# Designing a nanobody against a tetratricopeptide repeat protein

The target is a tetratricopeptide repeat-containing protein from Pseudomonadota, or possibly one domain of it: MTFKSIARNSLVTSILALCTPVFAAEPTIHEVYVAAEAGRYDEAQSMMDQVLLAHPNSATAHFVEAELLAKQGKFAAARLSLATAEQLSPGLPKVKPDAVRKLKSLLASGTAVESGR

The starting nanobody, numbered sequentially along its chain: QVQLVESGGGLVQAGGSLRLSCAASGRTSSIYRTAWFRQAPGKEREFVAAVNLGGSTSYADSVKGRFTISRDNAKNTVFLQMNSLKPEDTAVYYCAALVLEPTGDSYTFSLYWGQGTQVTVSS

Structure prediction before any mutation:
């Protein structure tokens, strides 16, 4: 077995054999916002779940989920998701301050009755 | 550590129904989210359904209206009720759980997978 022969076969085989299993194309946070702004909350939540399962330690992803839940009137769940984001990244330095203020204002105005929708 | 065991798969005719179960054991109080995925031979693993914080559910477009995910917290079990089954639903179905785990002085989320259960839908 010669060194030249092994190197050629290994290189070609390695390139072709790097086909790893890939999940279906992952939604982006931008797509989540687009669906949420259009009122398509079921689609937005499905995309959000896929993002969180792929990036479970992203504080930004948990914050976006909190926004999505709050927009649906699910304030108790939104508060839990916001708390998770803050645990992962205290002070949320990667989130725009205006977005944090808007979410906290919405949660403060939320009543004890959570929307069933 | 969390262990997930799927059950309830099998062979069913198109139009039929199956109910899958995902039983969790170990540190089950640390489970934040549970989801079902599926993978047909030679295809990418794809999202099916999830149950989330506060009990919210979500579904892939291809199963919406036919599949229902639910959770029995007392039994640490998540279910997938699959109705109006089609041949294109044929796949291995996997349960996945997002678990909050201690790491020294802190915590991190880890994704755990079951071994899968085969669902085969015949014409």
């Amino acid at each position: 077995m010669t060194f030249k022969s092994i190197a050629r076969n290994s290189l070609v085989t390695s390139i072709l054999a790097l086909c790893t299993p890939v999940f279906a194309a992952e939604p982006t946070i931008h797509e989540v916002y687009v669906a949420a702004e259009a009122g398509r909350y079921d689609e937005a939540q499905s995309m959000m779940d896929q993002v969180l399962l792929a990036h479970p330690n992203s504080a930004t992803a948990h914050f976006v989920e909190a926004e999505l839940l709050a927009k649906q009137g699910k304030f108790a769940a939104a508060r839990l998701s916001l708390a998770t984001a803050e645990q992962l990244s205290p002070g949320l330095p990667k989130v725009k301050p205006d977005a944090v203020r808007k979410l906290k204002s919405l949660l403060a105005s939320g009543t004890a009755v959570e929307s069933g929708r | 550590q969390v262990q997930l065991v799927e059950s309830g798969g099998g062979l069913v005719q198109a139009g039929g129904s199956l109910r899958l179960s995902c039983a969790a054991s170990g540190r089950t109080s640390s489970i934040y989210r549970t989801a079902w995925f599926r993978q047909a031979p030679g295809k990418e693993r794809e999202f099916v359904a999830a149950v989330n914080l506060g009990g919210s559910t979500s579904y892939a477009d291809s199963v919406k209206g036919r599949f229902t995910i639910s959770r029995d917290n007392a039994k640490n079990t998540v279910f997938l009720q699959m109705n109006s089954l089609k041949p294109e639903d044929t796949a291995v179905y996997y349960c996945a759980a997002l678990v909050l785990e201690p790491t020294g002085d802190s915590y991190t989320f880890s994704l755990y997978w079951g071994q899968g259960t085969q669902v085969t839908v015949s014409s």

Every structure and binding effect here is inferred by computation rather than measured.

## Tyrosine in place of Ser58

Problem: The binder's Ser58, in CDR2, rests against target Gln45 and Ser46 and hydrogen-bonds to Asp49. Does tyrosine undermine what the starting design does well?

Solution: Yes, predicted binding suffers badly. No reliable pose emerges, probably because the ring is too bulky for serine's place.

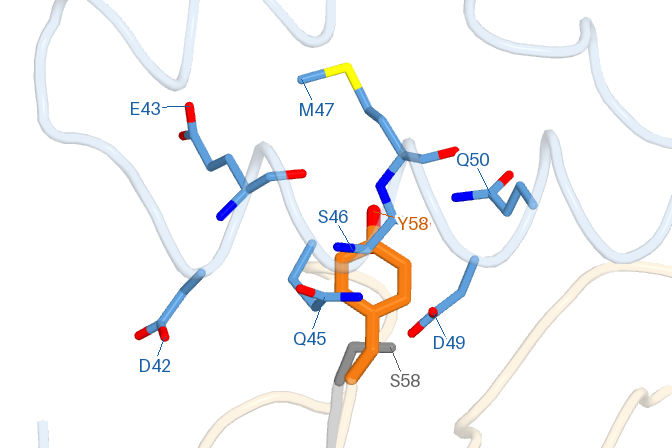
Tyrosine (orange) in place of Ser58 (gray), overlaid on the earlier pose near target Gln45, Ser46 and Asp49 (blue). These views use one predicted model apiece and draw its polar contacts as dashes; the text counts only contacts that most of the models share.

## Asparagine in place of Arg33, aspartate in place of Asn52

Problem: Arg33 in CDR1 forms a salt bridge with target Glu65, and Asn52 in CDR2 hydrogen-bonds to target Asp49. Does this mutant attach better?

Solution: No, it is predicted to attach far less well, with no dependable pose. Removing a positive charge and adding a negative one probably suits this acidic patch poorly.

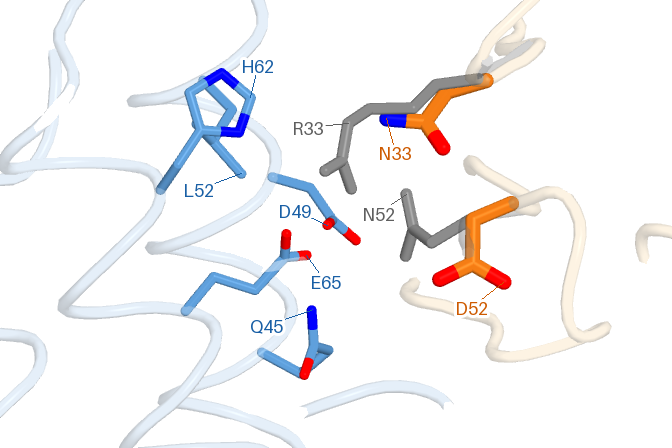
Asparagine at 33 and aspartate at 52, overlaid on the earlier pose near target Asp49 and Glu65.

## Proline in place of Leu100

Problem: Leu100 in CDR3 makes no lasting target contact. If we can afford only mutants that improve binding, does proline qualify?

Solution: It qualifies; predicted binding rises, and this becomes the current lead. Proline makes no steady contact either, but binder Arg45 gains backbone hydrogen bonds with target Val22 and Ala24, and binder Ser106 bonds to target Gln87. CDR3 loses a bond to target Asn57 and a contact with His62. Proline may stiffen the loop in a useful shape.

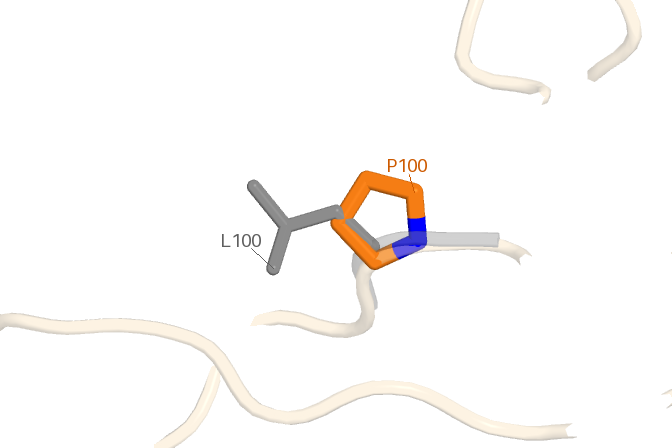
Proline in place of Leu100, with no target residue close enough to draw.

## Tryptophan in place of Tyr107, lysine in place of Ser110

Problem: In CDR3, Tyr107 meets target Gln87 through packing and a backbone hydrogen bond, while Ser110 has no steady partner. Is this binder stronger or weaker?

Solution: Neither; predicted binding is equivalent, so the lead stays. Tryptophan keeps the packing without the bond, and binder Phe109 regains target His62, perhaps compensating.

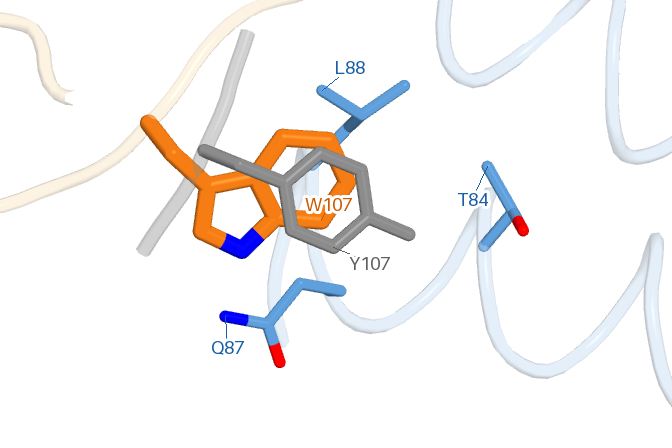
Tryptophan in place of Tyr107, near target Thr84, Gln87 and Leu88.

## Arginine in place of Ser56, glutamate in place of Ser58

Problem: In CDR2, Ser56 grazes target Leu69 and Lys74, while Ser58 bonds to target Asp49. What happens to binding strength?

Solution: Computed strength falls sharply, and no convincing pose remains. Glutamate probably crowds the serine site and repels Asp49, though arginine may contribute.

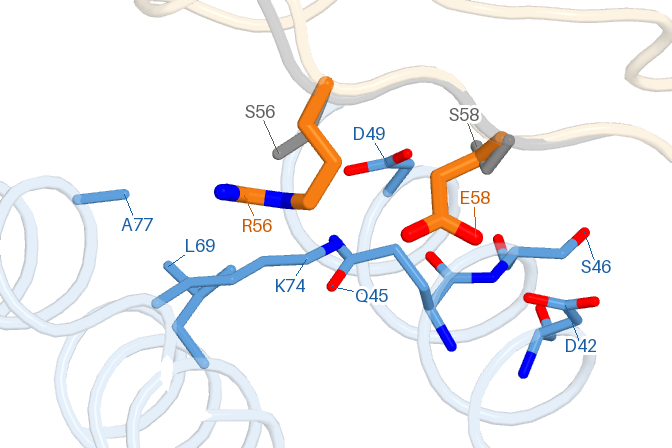
Arginine at 56 and glutamate at 58, overlaid on the earlier pose near target Asp49 and Lys74.

## Leucine in place of Tyr32

Problem: Tyr32 in CDR1 lies against target His62 and hydrogen-bonds to Thr84. How does leucine affect the thermodynamic favorability of binding?

Solution: Predicted favorability drops steeply. Leucine holds neither contact, and binder Lys64 loses its salt bridge to target Asp42, while CDR3 loses some contacts too. The cost may reflect a wider shift of the interface.

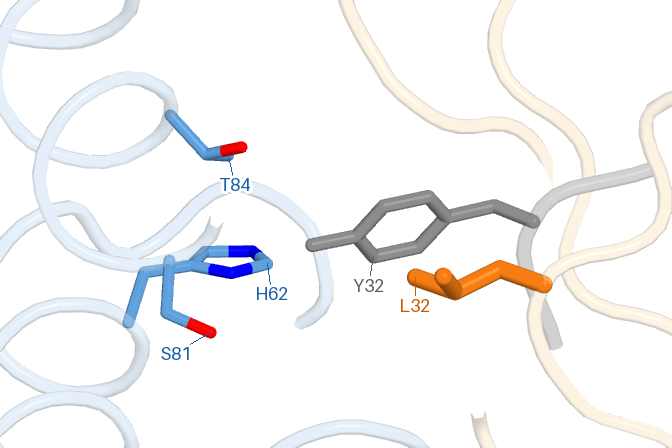
Leucine in place of Tyr32, near target His62, Ser81 and Thr84.

## Valine in place of Ser56, serine in place of Tyr107, valine in place of Phe109

Problem: Binder Ser56 skims the target, and Tyr107 holds target Gln87. Phe109 in CDR3 contacts target Pro56 and Thr84, with a backbone bond to Asn57. Do these replacements undermine the current lead?

Solution: Yes, modelled binding weakens. Val56 gains target Gln45 and Lys74, and Val109 trades Thr84 for Leu88, but Ser107 only brushes Gln87 and Leu88. Losing both rings may outweigh the gains.

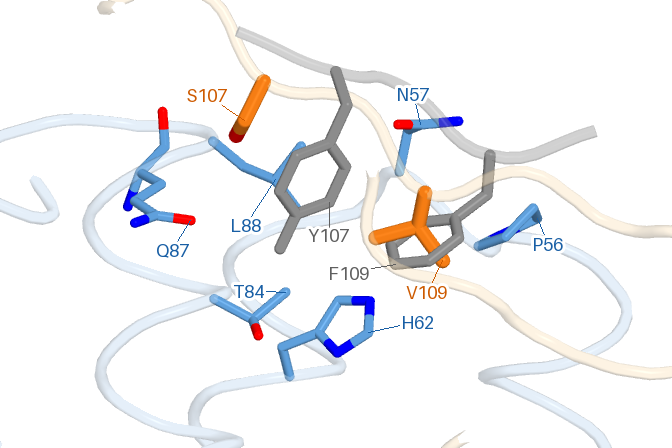
Serine at 107 and valine at 109, near target Pro56, Gln87 and Leu88.

## Aspartate in place of Thr57

Problem: Thr57 in CDR2 scarcely reaches target Gln45. Does aspartate help the binder attach?

Solution: No, predicted attachment is about as before, and the lead stays. Aspartate remains peripheral. Binder Ser56 gains a hydrogen bond to target Lys74, perhaps offsetting Tyr107's lost bond to target Gln87.

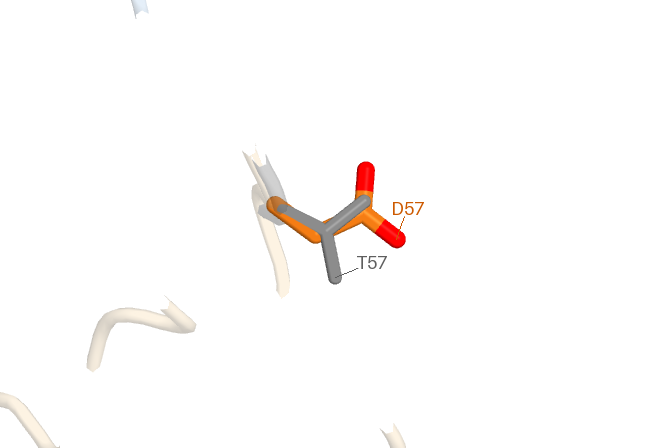
Aspartate in place of Thr57, with no target residue close enough to draw.

## Glutamine in place of Ser58, histidine in place of Leu98

Problem: Binder Ser58 bonds to target Asp49, and Leu98 in CDR3 leans on target Leu53 and Pro56. Does this mutant earn a share of our budget?

Solution: It does not; predicted binding falls a long way, leaving no trustworthy pose. Another larger residue at 58 suggests crowding, although polar histidine may also suit its nonpolar neighbors poorly.

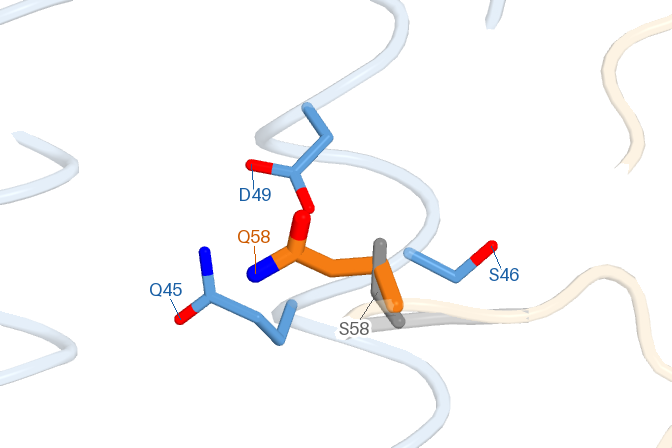
Glutamine in place of Ser58, overlaid on the earlier pose near target Gln45, Ser46 and Asp49.

## Threonine in place of Ser106, tryptophan in place of Tyr107, proline in place of Leu111

Problem: In CDR3, Ser106 and Tyr107 bond to target Gln87, and Leu111 grazes target Leu53. Should we expect a stronger binder or a weaker one?

Solution: A much weaker one is predicted. Thr106 keeps its bond, Trp107 only packs, and Pro111 has no steady contact. Binder Ala35 and Phe47 lose target Leu53, although Ala96 gains it. Since tryptophan is tolerated in an earlier mutant, backbone distortion by proline is a plausible cause.

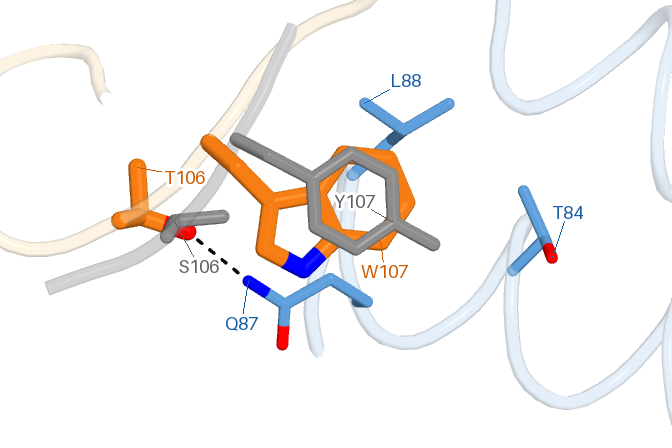
Threonine at 106 and tryptophan at 107, near target Thr84, Gln87 and Leu88.

## Asparagine in place of Ser56, aspartate in place of Ser106, histidine in place of Leu111

Problem: Binder Ser56 and Leu111 touch the target lightly, while Ser106 bonds to target Gln87. What is the impact on binding strength?

Solution: Predicted strength decreases. Asn56 meets target Lys74, and His111 contacts target Pro56 and bonds to Leu53's backbone, but Asp106 touches Gln87 without bonding. The new contacts may not repay the cost of stripping water from polar groups.

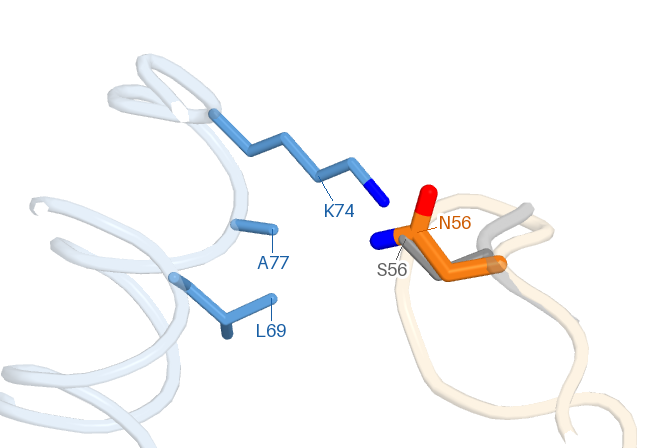
Asparagine in place of Ser56, near target Leu69, Lys74 and Ala77.

## Phenylalanine in place of Gly54, methionine in place of Leu98

Problem: Gly54 in CDR2 has no steady partner, and binder Leu98 contacts target Leu53 and Pro56. Does binding become more favorable or less?

Solution: Computed favorability goes up, making this the current lead. Phe54 covers target Ala76, Ala77 and Leu80, Met98 keeps Pro56, and binder Arg33 settles against target Asp49, Leu52 and Leu53. Burying more nonpolar surface probably helps, though this mutant alone cannot apportion the credit.

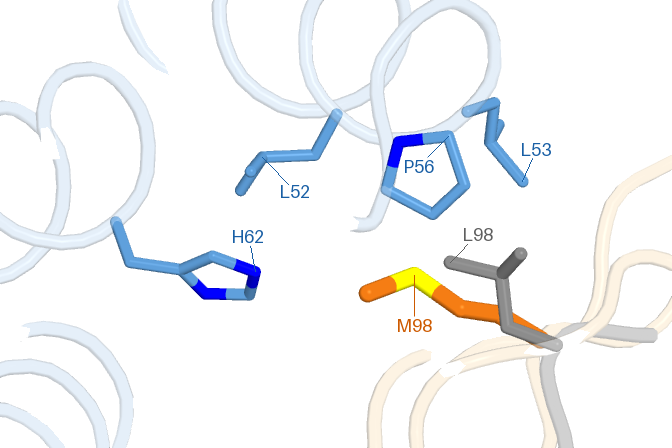
Methionine in place of Leu98, near target Leu52, Leu53 and Pro56.

## Asparagine in place of Arg33, isoleucine in place of Phe54, leucine in place of Ser106

Problem: Binder Arg33 now forms salt bridges with target Asp49 and Glu65, Phe54 covers the nonpolar patch, and Ser106 bonds to target Gln87. Do these replacements undermine that arrangement?

Solution: Yes, predicted binding is far poorer, and no credible pose emerges. Neutral asparagine cannot form salt bridges, a likely cause, though the other replacements may add to the damage.

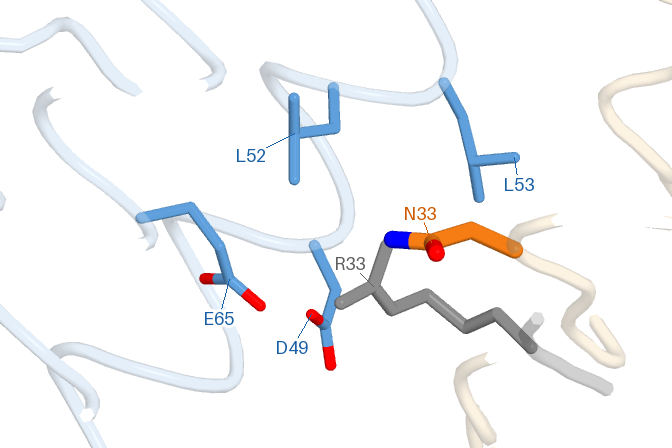
Asparagine in place of Arg33, overlaid on the earlier pose near target Asp49 and Glu65.

## Phenylalanine in place of Arg33, glycine in place of Thr108

Problem: Binder Arg33 pairs with those two acids, and Thr108 in CDR3 rests on target Asn57. Does this mutant attach better?

Solution: No, it is predicted to attach less well. Phe33 lies against target Asp49 and Leu52, Gly108 makes only glancing contact, and binder Tyr107 loses its hydrogen bonds. Packing at 33 apparently cannot substitute for charge, though glycine may also loosen CDR3.

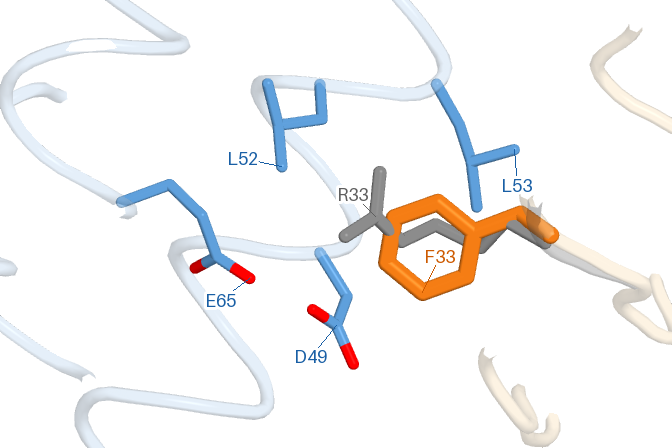
Phenylalanine in place of Arg33, near target Asp49, Leu52 and Glu65.

## Glycine in place of Tyr107, lysine in place of Thr108, leucine in place of Phe109

Problem: This CDR3 stretch bonds to target Asn57, Thr84 and Gln87 and covers Pro56 and His62. On a budget reserved for improvements, does the mutant qualify?

Solution: It does not; predicted binding is flat. Gly107 and Lys108 only skim the target, but Leu109 keeps Pro56 and the backbone bond to Asn57, and reaches Leu88. New packing by binder Met98 against target Leu52 and Leu53 may compensate.

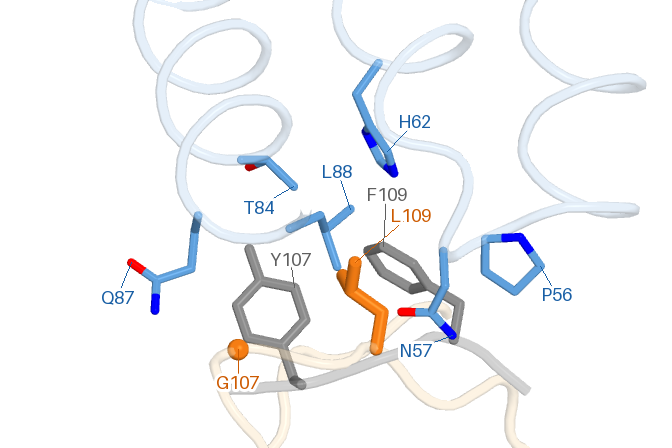
Glycine at 107 and leucine at 109, near target Pro56, Asn57 and Gln87.

## Leucine in place of Met98

Problem: Binder Met98 touches target Pro56. Is the binder stronger or weaker with leucine restored?

Solution: Neither; it is predicted to bind equivalently, so methionine stays. Leucine also touches Pro56, while binder Arg33 loses its extra packing. This points to Phe54 as the source of the earlier gain.

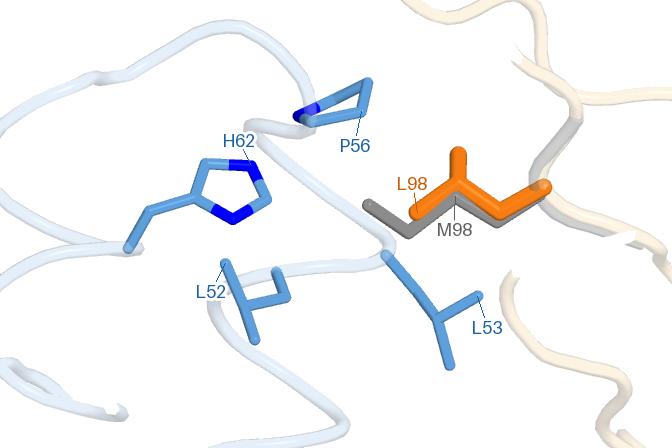
Leucine in place of Met98, near target Leu52, Leu53 and Pro56.

## Leucine in place of Phe109

Problem: Binder Phe109 contacts target Pro56, His62 and Thr84, with a backbone bond to Asn57. What does leucine alone do to binding strength?

Solution: Computed strength hardly changes, and phenylalanine stays. Of those partners, leucine loses only Thr84, suggesting that this position does not require an aromatic ring.

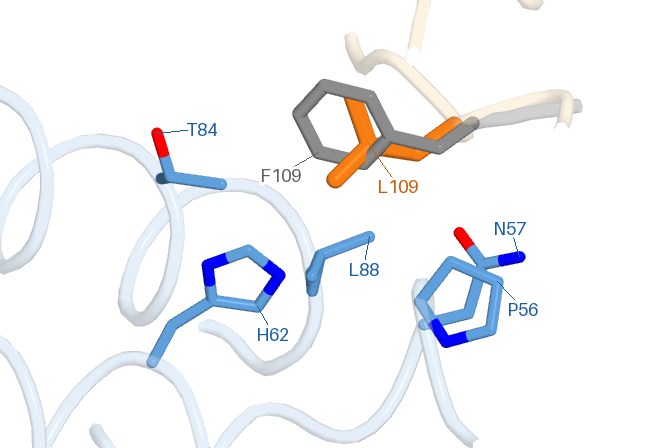
Leucine in place of Phe109, near target Pro56, Asn57 and His62.

## Aspartate in place of Tyr32, isoleucine in place of Ser56, arginine in place of Ser106

Problem: Binder Tyr32 now rests on target Leu80, Ser56 grazes target Lys74, and Ser106 bonds to target Gln87. How does the favorability of binding respond?

Solution: It is predicted to rise, and this becomes the current lead. Ile56 meets target Gln45, while Arg106 lies along target Gln87 and Pro90 and bonds to Gln87's backbone. Either could contribute. Asp32 has no steady contact, but the binder's own Leu53 picks up target Leu80. The contacts do not fully explain why losing Tyr32 is tolerated here yet so costly with leucine.

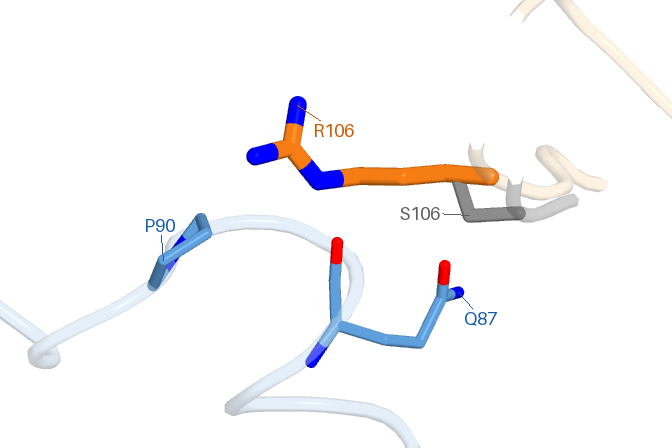
Arginine in place of Ser106, near target Gln87 and Pro90.

## Isoleucine in place of Leu53, glutamine in place of Arg106, valine in place of Phe109

Problem: Binder Leu53 in CDR2 touches target Leu80, Arg106 holds target Gln87 and Pro90, and Phe109 covers target Pro56, His62 and Thr84. Do these replacements undermine the current lead?

Solution: No, predicted binding keeps pace, and the lead stays. Ile53 retains Leu80, and Val109 contacts target Pro56, Asn57 and Leu88. Gln106 has no lasting contact, so arginine's contacts seem dispensable or are offset by new packing elsewhere.

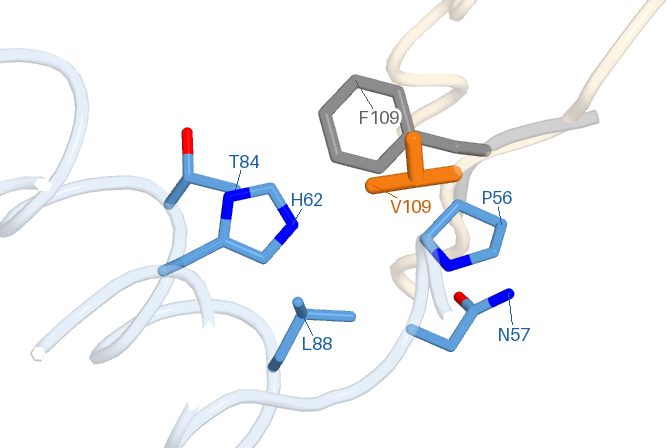
Valine in place of Phe109, near target Pro56, Asn57 and Leu88.

## What this target wants from a binder

The best design carries Asp32, Phe54, Ile56, Met98, Pro100 and Arg106, and is predicted to bind far better than the start: QVQLVESGGGLVQAGGSLRLSCAASGRTSSIDRTAWFRQAPGKEREFVAAVNLFGITSYADSVKGRFTISRDNAKNTVFLQMNSLKPEDTAVYYCAAMVPEPTGDRYTFSLYWGQGTQVTVSS

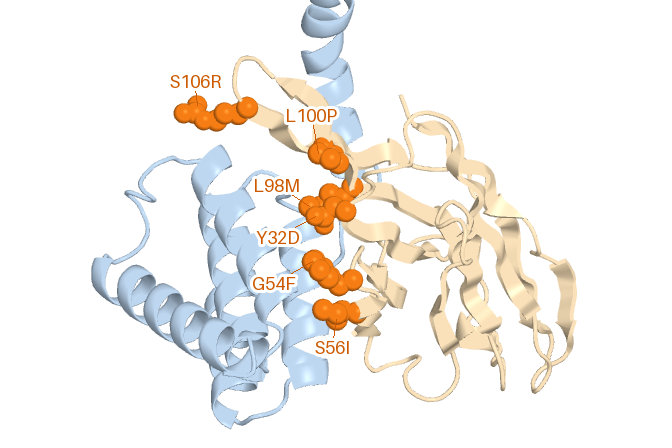
The final complex, with the target pale blue, the binder pale orange and the side chains that differ from the start as orange spheres.

The predictions favor a small hydrogen-bonding serine at binder position 58, beside target Asp49, and a positive arginine at 33, bridging target Asp49 and Glu65. Every mutant that enlarges the first or neutralizes the second is predicted to bind more weakly, although Arg33 is never replaced alone.

They also favor nonpolar cover: binder Phe54 over target Ala76, Ala77 and Leu80, and binder Ala35, Phe37 and Phe47 around target Leu53. Target Pro56 accepts leucine or methionine at binder position 98, and phenylalanine or leucine at 109, where the backbone bond to target Asn57 persists.

Elsewhere in CDR3, proline at 100 improves predicted binding without steady contact, and positions 106 to 108 tolerate variety in some combinations. Asp32, Ile56 and Arg106 are supported only as a group. The predictions argue against leucine alone at 32, and suggest caution with proline at 111 or added negative charge near target Asp49.